User: The target is a nuclear transport factor 2 family protein from Nocardiopsaceae.

Target sequence: MTVEKEAGPRLDVDTLRHAVEDRDSEAMLSLFTEDAEYELINRNAPPGSPHALHGREEIGAAVRDVFSRDMTHELVSVVIEEDHAAYEELCTYPDGSRVLAIAMLDLTDGRIASCRTIEAWDE

Starting nanobody, numbered sequentially along the chain: QVQLQESGGGLVQPGGSLRLSCAASGRTLSTYTASWFRQAPGKEREFVAVALSSTGDTFYADSVQGRFTVSRDDAKNTVYLQMNSLKPEDTAVYYCAIWRGWSSPDYQEYWGQGTQVTVSS

Here is the predicted structure of the unmutated complex.
Amino acid sequence: MTVEKEAGPRLDVDTLRHAVEDRDSEAMLSLFTEDAEYELINRNAPPGSPHALHGREEIGAAVRDVFSRDMTHELVSVVIEEDHAAYEELCTYPDGSRVLAIAMLDLTDGRIASCRTIEAWDE
Amino acid sequence: QVQLQESGGGLVQPGGSLRLSCAASGRTLSTYTASWFRQAPGKEREFVAVALSSTGDTFYADSVQGRFTVSRDDAKNTVYLQMNSLKPEDTAVYYCAIWRGWSSPDYQEYWGQGTQVTVSS
């Protein structure tokens, strides 16, 4: 016997776009669950040893640091599934250097319970 | 080489105060964000406070908001954590960390070895 799960709230994409593109740290943090897990994987943090943040408060420290920088953020694309989402973000520093990130999200009641980001950047 | 050395920990009664220091060598702190973390035995590391390098703004975990204050003295290359109204739940090893360039190719992160704080009646 299979129990069908009722559809829950979806990721609030309007808030995500605002948070990312207007560098609104409070709006961004409102999208995470209190005990959310975050991983960053890049050239300096491989899959076997990612940069990890535990809980919304630690995630908030990193988000506030990034959003305080003089750079632009563009939410390039978003894909929404029932309990998952993914988004692509392009960040540009004043010297023209860019960071392209893809974030894979697990959602609980429309809020981010885990986020794994893979990024590449200009040299 | 970058080294961070915490000091100022110890045994204190509930309601008391301590001031932790984190002295840096090998790097000038002014371009780094400074954070304090803590870890009690058998528990995961927990964020405590951060002082942003870019704006000087400070942020705190909800559990310590209003009781703890992070500050920095760039002339002494030192970060401080003033802890007031201490509770037994604040008992942990406290670590300072400095970092910059989160989510960038130039990410750098350095950790101290920790200082024990024990709050006990």

Advisor: All structures and effects on binding here are computed predictions, not measurements.

User: Should the P105N variant be considered a downgrade from the start?

Advisor: Yes, a large predicted downgrade. In the binder's CDR3 loop, Pro105 rests against target Trp121 and makes a backbone hydrogen bond to target Asn44. Asparagine leaves no reliable pose, perhaps because proline's ring both supplies packing and stiffens the loop.

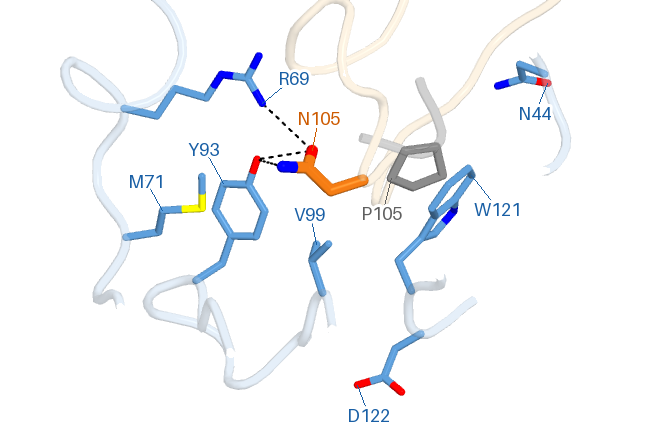
P105N, with the old side chain gray, the new one orange, and target residues including Asn44 and Trp121 blue. Dashes in these pictures mark polar contacts in a single prediction; the text follows the consensus of the predictions, so the two can differ.

User: Does L52I still hold onto the target as well as before?

Advisor: Yes, it is predicted to hold better, and becomes the incumbent. In CDR2, Leu52 touches target Arg64 and Asp65, while isoleucine keeps only Arg64. The contacts do not explain the gain.

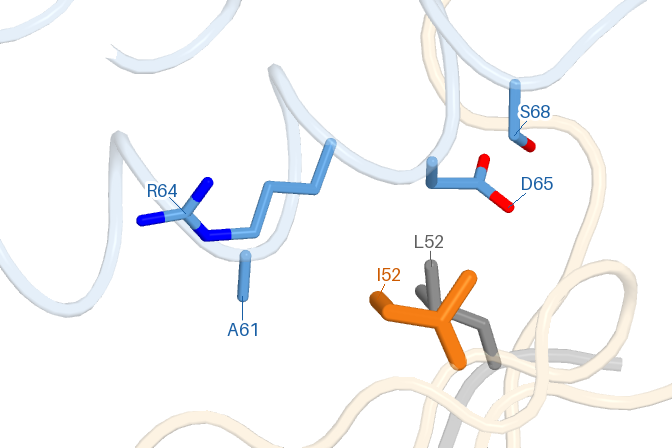
L52I beside target Ala61, Arg64, Asp65 and Ser68.

User: Can W99M+S104W+P105L out-bind the incumbent?

Advisor: No, it is predicted to fall far short. Binder Trp99 lies against target Ala61 and Asp65, Ser104 only grazes the target, and Pro105 meets target Trp121. The variant has no dependable pose, and no single swap can be blamed.

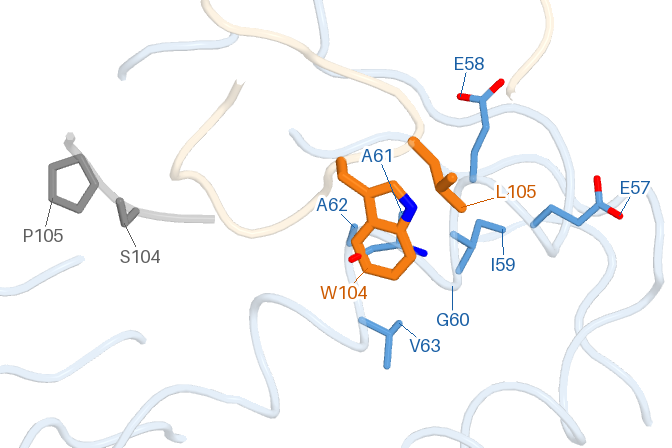
S104W and P105L overlaid on the earlier pose, with target Glu57 through Val63.

User: Is W102N a downgrade?

Advisor: Yes, a steep one in the prediction. Binder Trp102 nestles among target Tyr38, Leu40, His51, Leu53, Ala62 and Val66, with a backbone hydrogen bond to Arg69. Small, polar asparagine probably cannot cover this largely hydrophobic patch, and no convincing pose emerges.

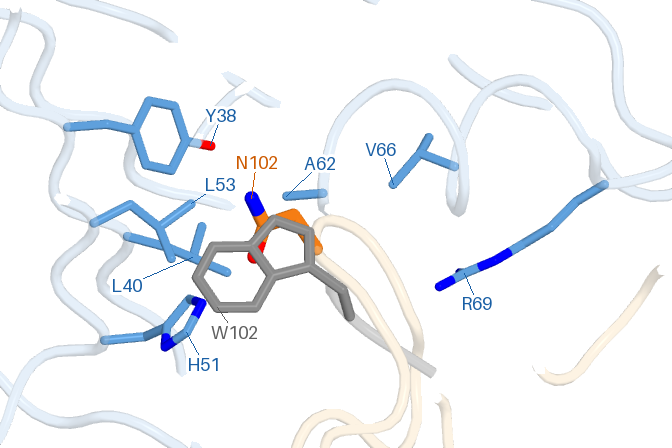
W102N among target Tyr38, Leu40, His51 and Leu53.

User: Does W99K hold on as well as the incumbent?

Advisor: No, its modelled hold is far weaker, with no settled pose. Lysine puts a flexible, charged chain where a broad ring covered target Ala61 and Asp65. That surface apparently matters more than a possible charge pair with the aspartate.

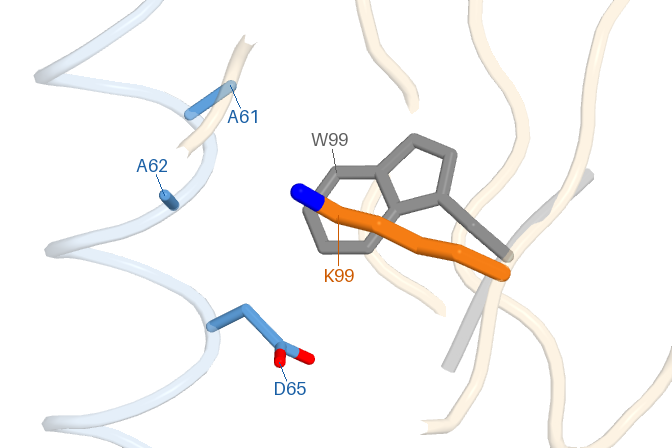
W99K overlaid on the earlier pose, near target Ala61, Ala62 and Asp65.

User: Can Y107T bind more tightly than the incumbent?

Advisor: No, it is expected to fall far short. Binder Tyr107 leans on target His51, which threonine may be too short to reach. The variant cannot be placed with confidence.

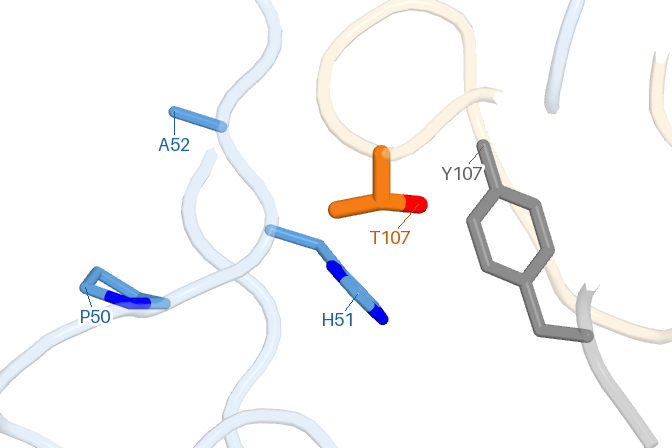
Y107T overlaid on the earlier pose, by target Pro50, His51 and Ala52.

User: Does F59K count as a downgrade?

Advisor: Yes, a large computed one, with an uncertain pose. Binder Phe59 lies against target Arg64. Lysine removes the ring and would bring two positive charges together, either of which could hurt.

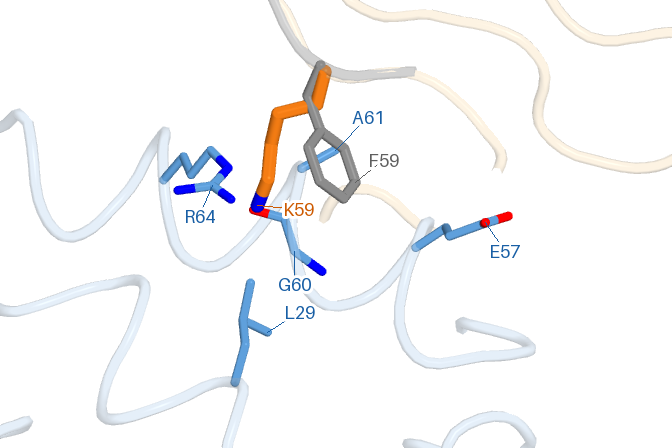
F59K overlaid on the earlier pose, near target Leu29, Gly60 and Arg64.

User: Does G101E+W102T+S103R keep the incumbent's grip?

Advisor: No, it is predicted to hold less well, in a shifted pose. Binder Gly101 only brushes the target, whereas Glu101 packs against and hydrogen-bonds to target His51. Binder Arg103 replaces serine's hydrogen bond to target Glu119 with salt bridges to Glu89 and Glu119, plus new packing and backbone bonds. But of tryptophan's packing partners, Thr102 retains only target Leu40, a loss that may outweigh those additions.

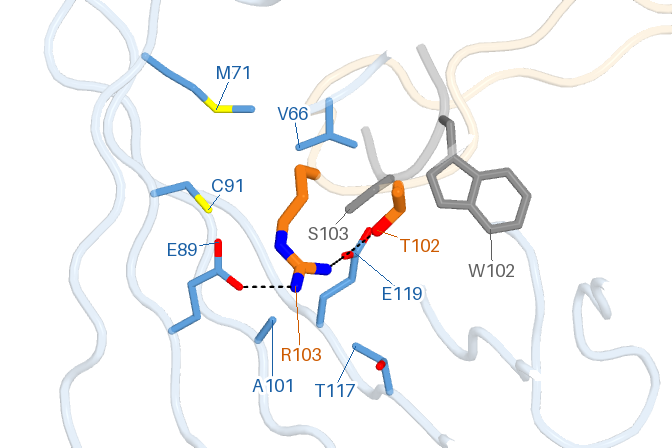
S103R and W102T, with target Val66, Met71, Glu89 and Glu119.

User: Can W102H out-bind the incumbent?

Advisor: No, it falls far short in the prediction and finds no trustworthy pose. Histidine is aromatic but smaller and more polar than tryptophan, suggesting that a ring alone does not satisfy the patch around target Leu40 and Leu53.

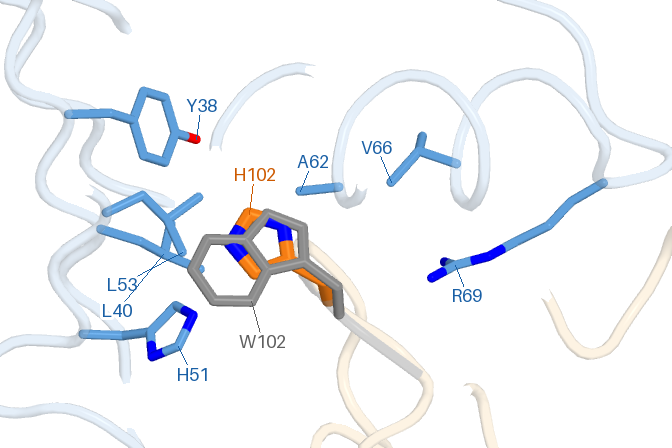
W102H among target Tyr38, Leu40, Leu53 and Val66.

User: Would T33K be a step down?

Advisor: Yes, a big predicted step down. In CDR1, Thr33 hydrogen-bonds to target Asp65. Lysine yields no reliable pose despite its complementary charge, possibly because it is too long for the space.

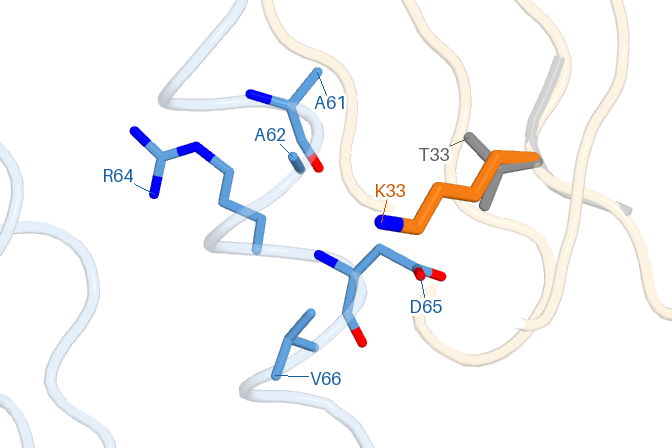
T33K overlaid on the earlier pose, near target Ala61, Arg64 and Asp65.

User: Does F59E hold on as well as before?

Advisor: No, its computed hold is much weaker and its pose unresolved. Glutamate could in principle pair with target Arg64, yet both charges fare badly here, which points to the loss of phenylalanine's packing.

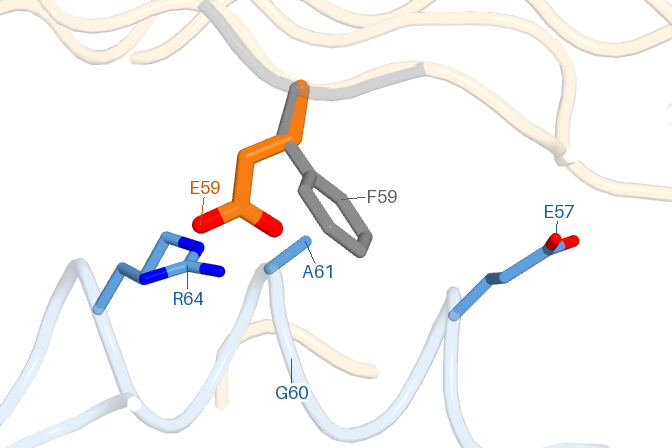
F59E overlaid on the earlier pose, near target Glu57 and Arg64.

User: Can Y107Q beat the incumbent?

Advisor: No, predicted binding falls far short. Glutamine keeps tyrosine's contact with target His51 and adds a hydrogen bond to target Asn42, while binder Ile52 gains contact with target Asp65. These contacts do not explain the drop, though alongside Y107T it suggests that the aromatic ring matters.

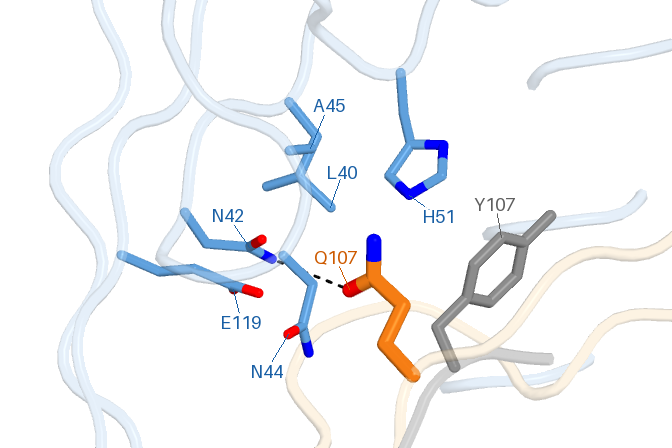
Y107Q beside target Asn42 and His51.

User: Should T33N be considered a downgrade?

Advisor: No, it is a predicted upgrade, and joins L52I in the incumbent. Asparagine preserves threonine's hydrogen bond to target Asp65. Elsewhere, binder Thr55 meets target Ser68, binder Phe59 meets target Gly60, and binder Trp102 gains a backbone hydrogen bond to target Asp65. This compact, neutral side chain may let the loops settle closer.

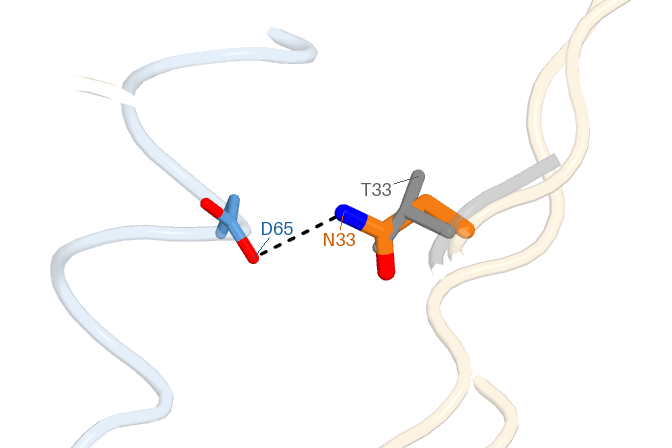
T33N beside target Asp65.

User: Does S54N+S103G+Q108E hold the target as well as that design?

Advisor: Yes, and better in the prediction, so all three swaps carry forward. Binder Asn54 keeps serine's hydrogen bond to target Ser68 and adds packing there. Gly103 trades serine's bond to target Glu119 for a backbone bond to target Asn42. Binder position 108 makes no lasting contact before or after.

Binder Phe59 also reaches target Leu29, while Trp102 loses target Val66 and Pro105 loses its bond to target Asn44. The credit cannot be assigned to any one swap.

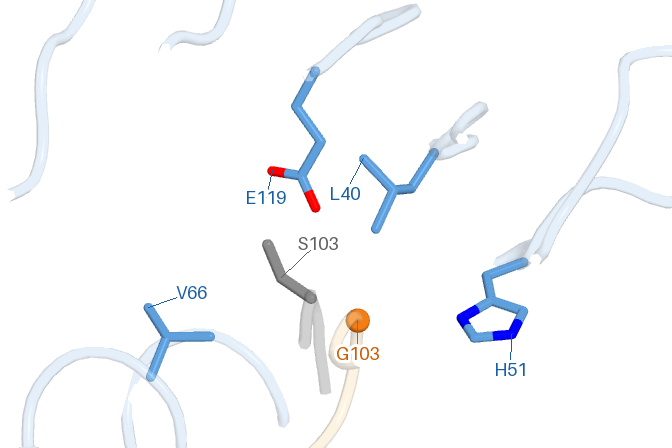
S103G with target Leu40, His51, Val66 and Glu119.

User: Can W102A out-bind this incumbent?

Advisor: No, it is modelled to fall far short. Alanine keeps the backbone bonds to target Asp65 and Arg69 but loses the packing against Tyr38, Leu40, Leu53 and Ala62. Binder Gly103 also loses its bond to target Asn42, while Pro105 regains target Asn44. Backbone bonds apparently cannot make up for the missing rings.

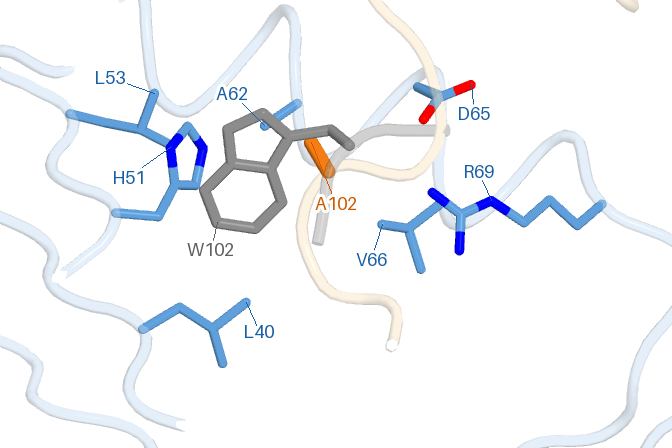
W102A among target Leu40, Leu53, Asp65 and Arg69.

User: Is N33R+N54V+D57Y a downgrade?

Advisor: Yes, a severe predicted one, without a credible pose. Binder Asn33 and Asn54 hydrogen-bond to target Asp65 and Ser68 respectively, and binder Asp57 forms a salt bridge with target Arg64. Disrupting these polar pairings is a likely cause, but their shares cannot be separated.

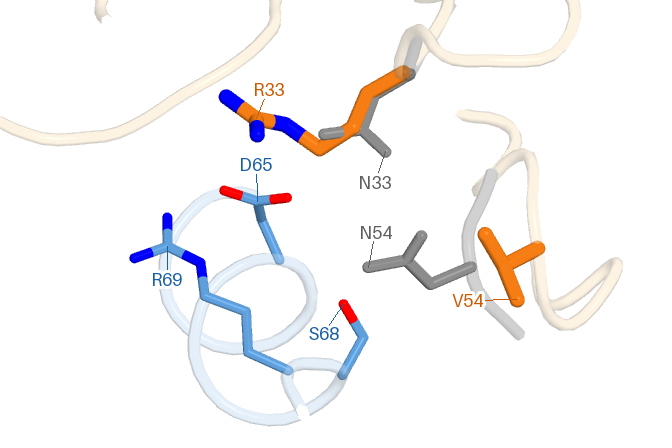
N33R and N54V overlaid on the earlier pose, near target Asp65, Ser68 and Arg69.

User: Does N33D+F59I+G101A hold on as well as the incumbent?

Advisor: No, its expected hold is far weaker, and its placement is uncertain. Binder Asp33 would face a like charge in target Asp65, Ile59 lacks the ring that spans target Leu29 and Arg64, and Ala101 may constrain the loop where glycine scarcely meets the target. Any of these could contribute.

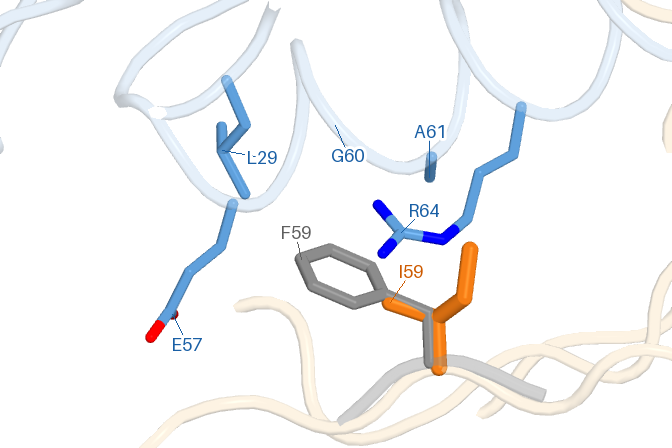
F59I overlaid on the earlier pose, near target Leu29, Glu57 and Arg64.

User: Which design is best overall?

Advisor: The incumbent, T33N+L52I+S54N+S103G+Q108E, has a confidently modelled interface and is predicted to bind far better than the start.

Its sequence: QVQLQESGGGLVQPGGSLRLSCAASGRTLSTYNASWFRQAPGKEREFVAVAISNTGDTFYADSVQGRFTVSRDDAKNTVYLQMNSLKPEDTAVYYCAIWRGWGSPDYEEYWGQGTQVTVSS

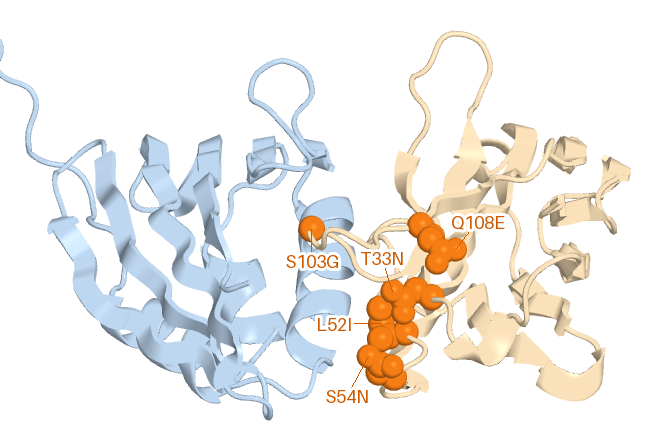
The whole final complex, with the target pale blue, the binder pale orange and side chains that differ from the start as orange spheres.

User: What does this target want from a binder?

Advisor: The predictions favor aromatic packing: binder Trp102 on the hydrophobic patch of target Tyr38, Leu40, Leu53 and Ala62, binder Trp99 and Phe59 along the target helix bearing Ala61, Arg64 and Asp65, and binder Tyr107 against target His51. They also favor keeping Pro105 beside target Trp121.

Around that core, they prefer isoleucine at binder position 52 and a compact, neutral hydrogen-bonding residue at 33, with asparagine the best of those tried. Binder Asn54, Gly103 and Glu108 are supported only as a set.

They disfavor shrinking the binder's aromatics or placing lysine at 33 or 99, or either charge at 59, even where an opposite charge on the target lies close by.